Substitutions in a minibinder against a HEPN domain-containing protein

The target was a HEPN domain-containing protein from Pseudonocardiaceae: MSHPLGPLAHNMTAYAIYATAQAEMRRAYALIDAGNYLGAAEEIDSAARAAEVLVIASEGVDEGRAEHWRRVVHARRRFAERARGRGRGTRVPGGGVCGSPPTARGRGR

The starting binder was: SAKEMAKAFIKMALKSHQEQQLKTPPEQQESFTEIFIKQLLKLGKAIEKGVPKEELLKVAQEILANAKASGLPAMEEFIKLVKKFIEYIKKKMQ

This is the structural model for those sequences.
């Protein structure tokens, strides 16, 4: 029930970083639905970097939130790796990448 | 270390951005925040990769160039902080 930023929810800069990453994740899901897995991975990587900044912002303020954002960093990195793998999923020499999952809701956490 | 130097700078830059956003005309607020976040994410990447001070200096110089190129008056305080950060990195490199 608490805000993902905790005490930083009132910090306009931390909120902006958080909101940017949330928008990147929404775009990543849309890109996955469109079959653009490599584009999705780029958005997720950026969101992971934003989570890394939130770890730093949370350290010394709320260690529970810092731990939360560390878990988010790892989850997003793994998700980006899975998306890149799907972008290579049926790779053949000289062929394009093929592998368009349906509207998969497989959460990359 | 380069990691600790970057972390300390990020904390200072976040406070400065919050202060300057309050003074930024509404029509510039989105651009100011967008450009600022992109620069902090470069530092986040450098921390993740564990770059040495020499590479951190190059990243800081790139950040300075980007902040100047934005042409946003709101960036002036951030530009000052980046310049001090560059001087600090150079001093620690000897």
């Amino acid at each position: 029930m608490s805000h993902p930023l905790g005490p930083l929810a009132h910090n306009m800069t931390a909120y902006a970083i958080y909101a940017t990453a949330q928008a990147e994740m929404r775009r990543a899901y849309a890109l996955i639905d469109a079959g653009n897995y490599l584009g999705a991975a780029e958005e997720i990587d950026s969101a992971a970097r934003a989570a890394e900044v939130l770890v730093i912002a949370s350290e010394g303020v709320d260690e529970g939130r810092a731990e939360h954002w560390r878990r988010v960093v790892h989850a997003r990195r793994r998700f980006a790796e899975r998306a890149r793998g799907r972008g290579r999923g049926t790779r053949v020499p000289g062929g394009g990448v093929c592998g368009s999952p349906p509207t998969a809701r497989g959460r990359g956490r | 270390s380069a990691k600790e130097m970057a972390k300390a700078f990020i904390k200072m830059a976040l406070k400065s951005h919050q202060e300057q956003q309050l003074k930024t005309p509404p029509e510039q607020q989105e651009s100011f925040t967008e450009i600022f976040i992109k620069q902090l994410l470069k530092l986040g990447k450098a921390i993740e990769k564990g770059v040495p001070k020499e590479e951190l200096l190059k990243v800081a110089q790139e950040i300075l160039a980007n902040a100047k190129a934005s042409g946003l008056p709101a960036m002036e305080e951030f530009i000052k902080l980046v310049k001090k950060f560059i001087e600090y990195i150079k001093k620690k490199m000897q």

All structures and binding outcomes here were computed, not measured.

1. The first mutant combined Q to R at position 18, in binder helix 1, with L to F at position 41, in helix 2. Q18 had hydrogen-bonded to target N11, and L41 had rested against target R49 and A50. The prediction was a regression from the starting design. No reliable bound arrangement emerged; either larger side chain might have crowded the interface.

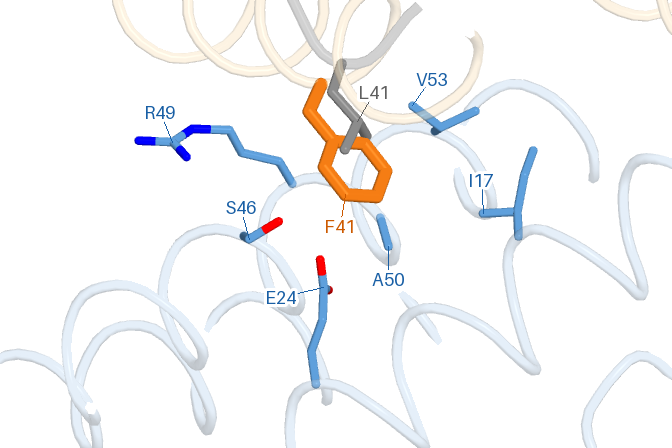
L to F at position 41 near target R49, A50 and V53, with the old side chain gray, the new one orange and target residues blue. Only one of the repeated predictions is pictured each time, with dashes for its possible hydrogen bonds; a bond that most other predictions lack is treated as absent in the text.

2. Next came L to I at position 40 in helix 2, where leucine had only grazed target V53. Predicted affinity rose, making this the running best. I40 sat more firmly against V53, suggesting that its branched shape suited that small hydrophobic surface.

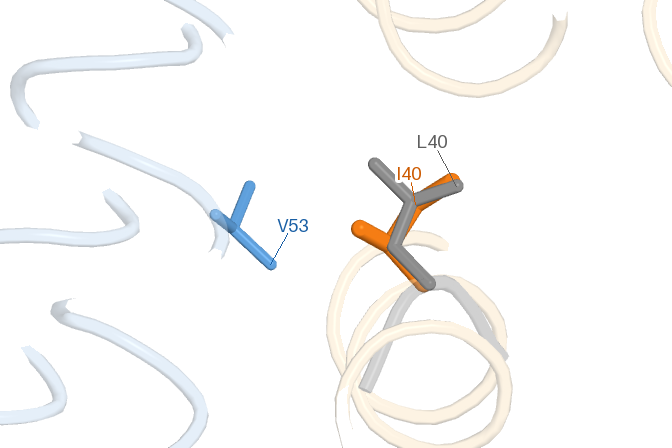
L to I at position 40 beside target V53.

3. This mutant paired I to Y at position 10 with K to F at position 11. Both helix 1 residues had leaned on target I56, and K11 had hydrogen-bonded to the backbone of target E59. Versus the running best, it was predicted to bind far worse. It could not be placed with confidence, perhaps because two rings were too bulky around I56.

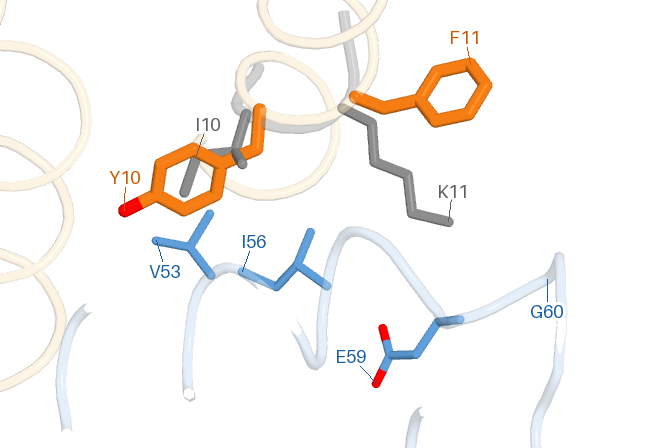
I to Y at position 10 and K to F at position 11 near target I56 and E59.

4. L to T at position 41 replaced the leucine lying against target R49 and A50. The computed result was an improvement, and it was carried forward. T41 kept both contacts and added target V53. Binder I37 and I47 reached target T20 and I56, respectively, while binder K11, Q18 and I40 gave up some contact. The smaller residue may have let this version of the helix settle differently.

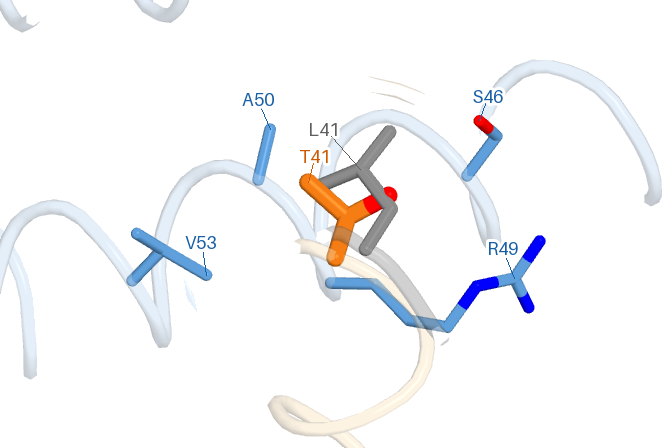
L to T at position 41 among target S46, R49, A50 and V53.

5. Q to N at position 18 shortened the amide side chain that had hydrogen-bonded to target N11. Modelled affinity fell sharply. N18 kept its backbone hydrogen bond to target T13, and binder F36 gained contact there, but the N11 bond disappeared. In this background, asparagine probably lacked the reach.

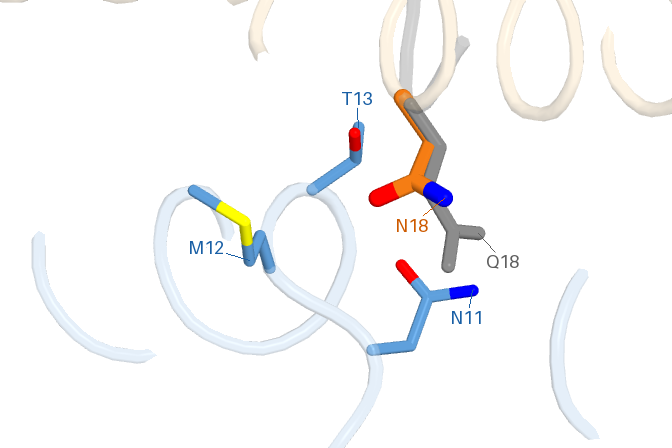
Q to N at position 18 beside target N11, M12 and T13.

6. H to F at position 17 came with K to N at position 45. H17, in helix 1, had rested on target T13 and hydrogen-bonded to it; K45, in helix 2, had brushed target R49. The pair was predicted to bind far worse than the running best, with no dependable complex. Phenylalanine's inability to make that hydrogen bond was a plausible cause, though neither substitution was tested alone.

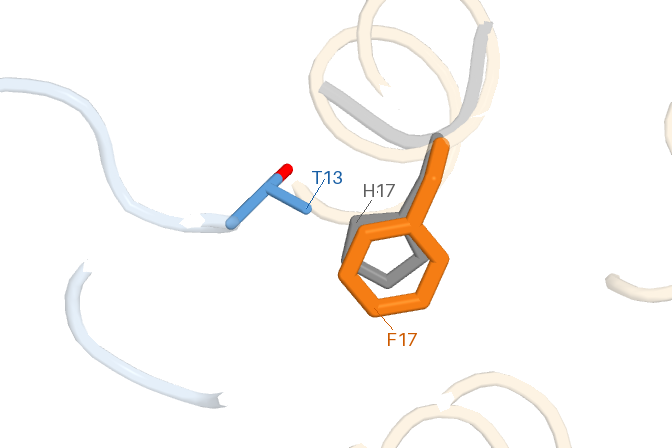
H to F at position 17 beside target T13.

7. This mutant combined I to L at position 40 with T to I at position 41. I40 now touched target V53 only lightly, while T41 met target R49, A50 and V53. The prediction was a large regression. L40 pressed against V53, but I41 contacted only R49 and A50, and binder L14 also lost V53. The fit around that valine had apparently been disturbed.

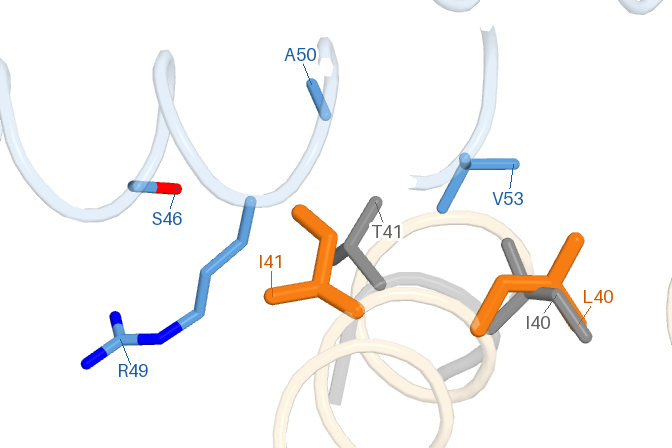
I to L at position 40 and T to I at position 41 near target R49, A50 and V53.

8. Q to I at position 21 changed a helix 1 residue lying against target M12. Predicted affinity stayed about where it was, so the substitution was not kept. I21 still met M12, but binder L22 lost its contact there, possibly offsetting any benefit of a more hydrophobic partner for methionine.

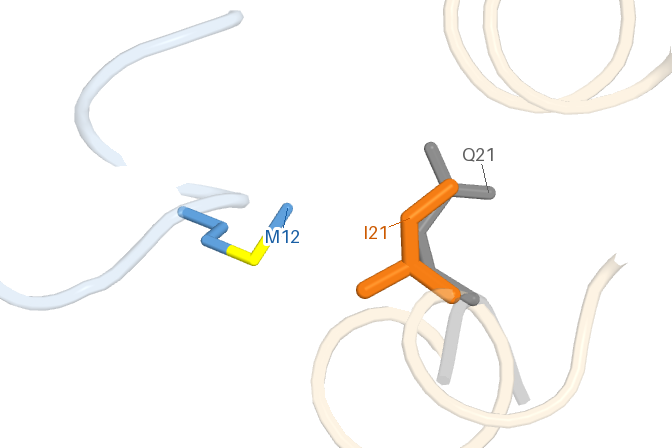
Q to I at position 21 beside target M12.

9. K to G at position 11 accompanied L to Y at position 14, both in helix 1. K11 had contacted target I56, and L14 target V53 and A57. Versus the running best, modelled binding was far worse, and the binder's placement was uncertain. Glycine might have loosened the helix, or tyrosine might have overfilled the leucine's space.

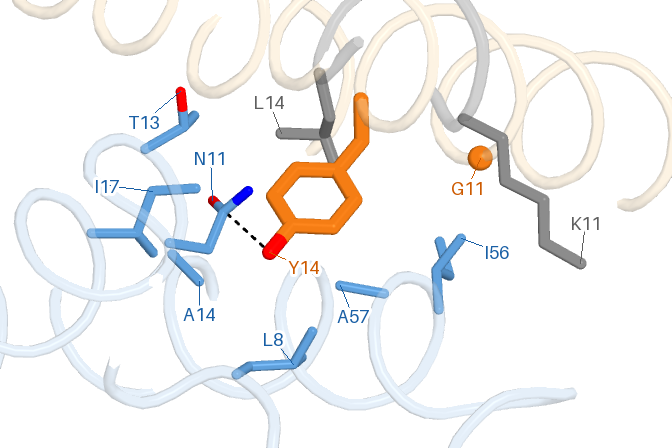
K to G at position 11 and L to Y at position 14 near target T13, I56 and A57.

10. Q to F at position 18 was paired with F to I at position 36. Q18 had hydrogen-bonded to target N11 and T13, while F36, in helix 2, had skimmed T13. The computed outcome was a large regression. No trustworthy complex emerged, and putting a nonpolar ring beside the target's polar loop was one possible reason.

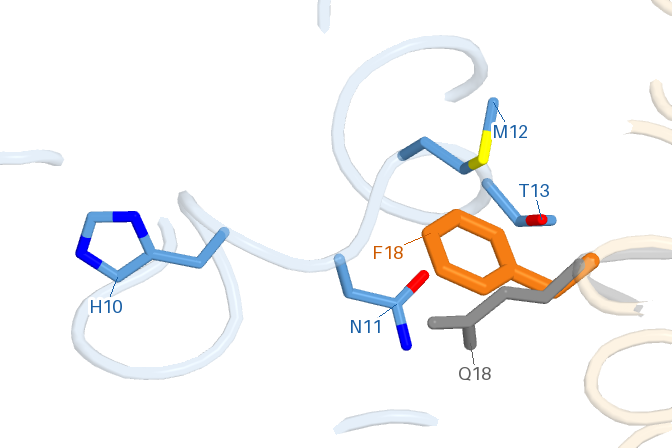
Q to F at position 18, overlaid on the earlier design's pose, near target N11, M12 and T13.

11. Q to L at position 18, alone, replaced the same hydrogen-bonding partner of target N11. Expected affinity dropped steeply, and the binder had no convincing placement. Since leucine was close to glutamine in size, the missing amide seemed the likelier problem.

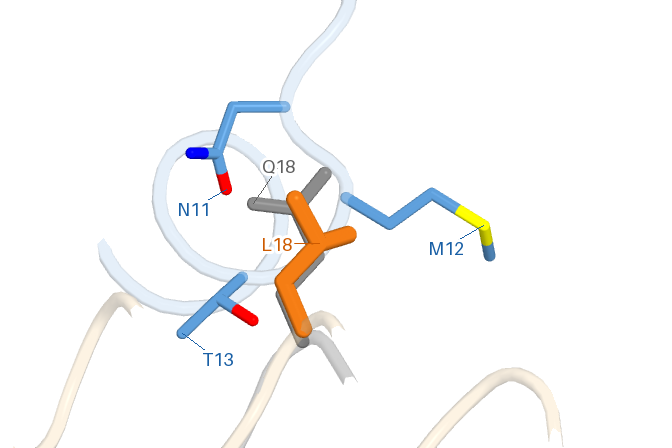
Q to L at position 18 beside target N11, M12 and T13.

12. H to S at position 17 joined Q to L at position 18, replacing the side chains that had hydrogen-bonded to target T13 and N11. The mutant was predicted to bind far worse than the running best, again without a reliable arrangement. L18 had been damaging alone, so this showed only that serine did not rescue it.

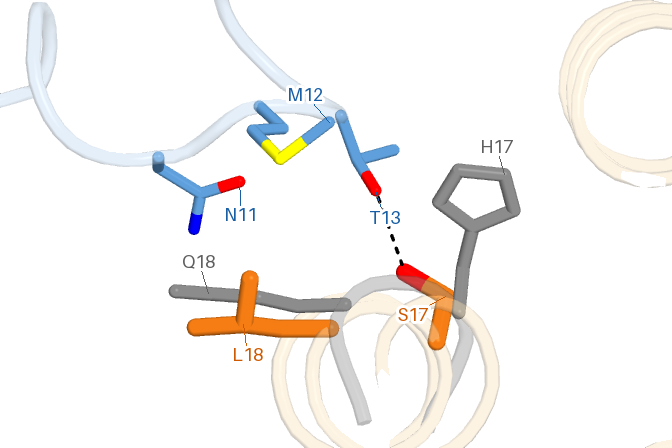
H to S at position 17 and Q to L at position 18 near target N11, M12 and T13.

13. Q to I at position 21 returned alongside G to A at position 44. Q21 had contacted target M12, and G44, in helix 2, had scarcely reached target R49 and E52. The prediction was an improvement, and both were carried forward. I21 kept M12 and A44 nestled against R49 and E52, although binder I37, T41 and I47 lost some contact. Since I21 alone had been neutral, alanine probably made the difference, filling a gap or steadying the helix.

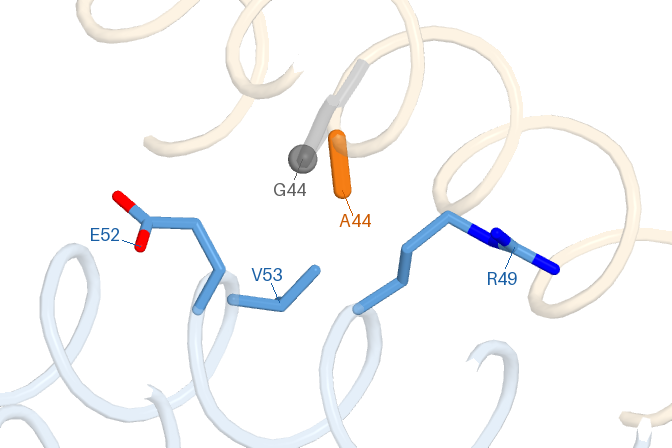
G to A at position 44 near target R49, E52 and V53.

14. H to N at position 17 came with I to V at position 40. H17 had hydrogen-bonded to target T13, and I40 had sat against target V53. Predicted affinity fell a long way. V40 retained V53, but N17 lost the hydrogen bond and hardly reached T13. That loss plausibly outweighed new contacts from binder Q18, I21 and T33, though valine could also have contributed.

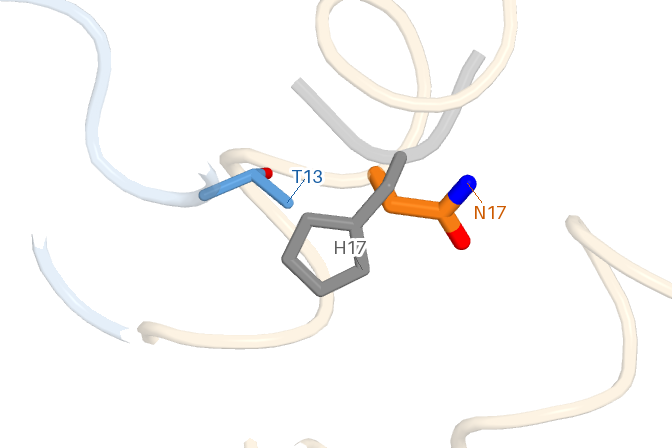
H to N at position 17 beside target T13.

15. I to F at position 10 was combined with L to H at position 14. I10 had touched target I56, and L14 target V53 and A57. Versus the running best, computed binding was far worse, with no credible complex. This hydrophobic patch seemed to prefer aliphatic side chains, although neither position was ever changed alone.

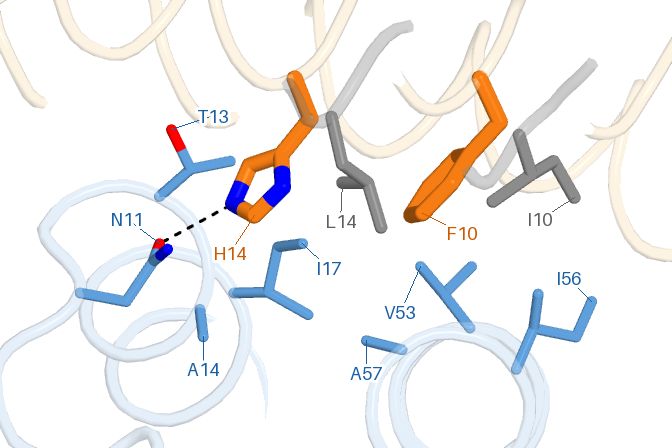
I to F at position 10 and L to H at position 14 near target V53, I56 and A57.

16. K to F at position 7 replaced a helix 1 lysine that had lain against target I56 and formed a salt bridge with target E59. The modelled result was a large regression. F7 touched both residues but carried no charge, so nonpolar contact apparently could not compensate for the lysine.

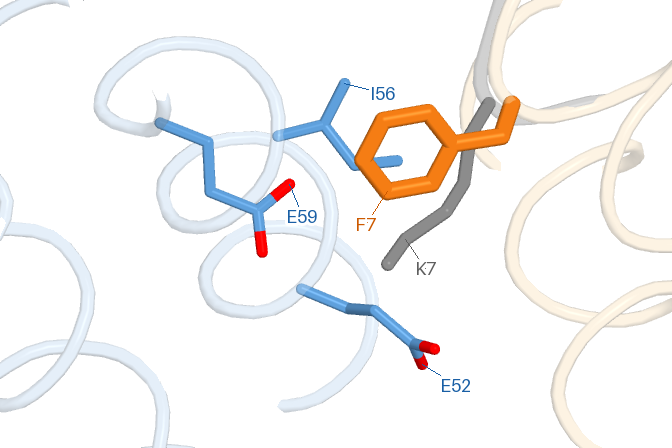
K to F at position 7 near target E52, I56 and E59.

17. Q to N at position 18 was paired with T to L at position 41. Q18 had hydrogen-bonded to target N11 and T13, while T41 by now contacted only target R49. Predicted affinity rose greatly, and both were kept. N18 rested against N11, retained the T13 bond and hydrogen-bonded to the backbone of target M12. L41 met target R49 and A50, while binder E48 lost its salt bridge to target R77. Mutants 4 and 5 had favored the opposite choices, so the benefit probably depended on the pairing or on binder I21 and A44.

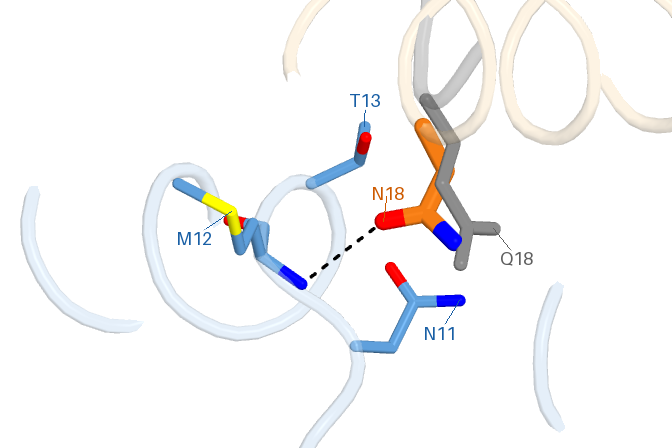
Q to N at position 18 with target N11, M12 and T13.

Mutant 17 was the overall best, predicted to bind far better than the start, with a confidently modelled interface. It differed by N18, I21, I40 and A44, with position 41 back to leucine.

Its sequence was: SAKEMAKAFIKMALKSHNEQILKTPPEQQESFTEIFIKQILKLAKAIEKGVPKEELLKVAQEILANAKASGLPAMEEFIKLVKKFIEYIKKKMQ

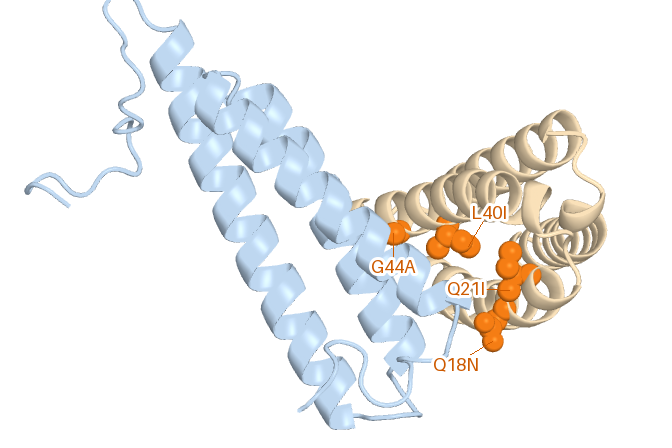
The final complex, with the target pale blue, the binder pale orange and side chains differing from the start as orange spheres.

Around target N11, M12 and T13, the predictions favored hydrogen-bonding partners: histidine at binder position 17 and an amide at 18, whose preferred length depended on the surrounding sequence. Position 21 accepted glutamine or isoleucine. Against target V53, I56 and A57, they favored aliphatic binder residues I10, L14 and I40, with lysines retained at 7 and 11.

Along helix 2, they favored binder I37 against target A16 and I17, a small alanine at 44 beside target R49, and leucine or threonine at 41 according to context. They argued against nonpolar replacements at 18, losing H17, and new aromatic rings at 7, 10, 11, 14 or 41, although most of those rings were tested only in double mutants.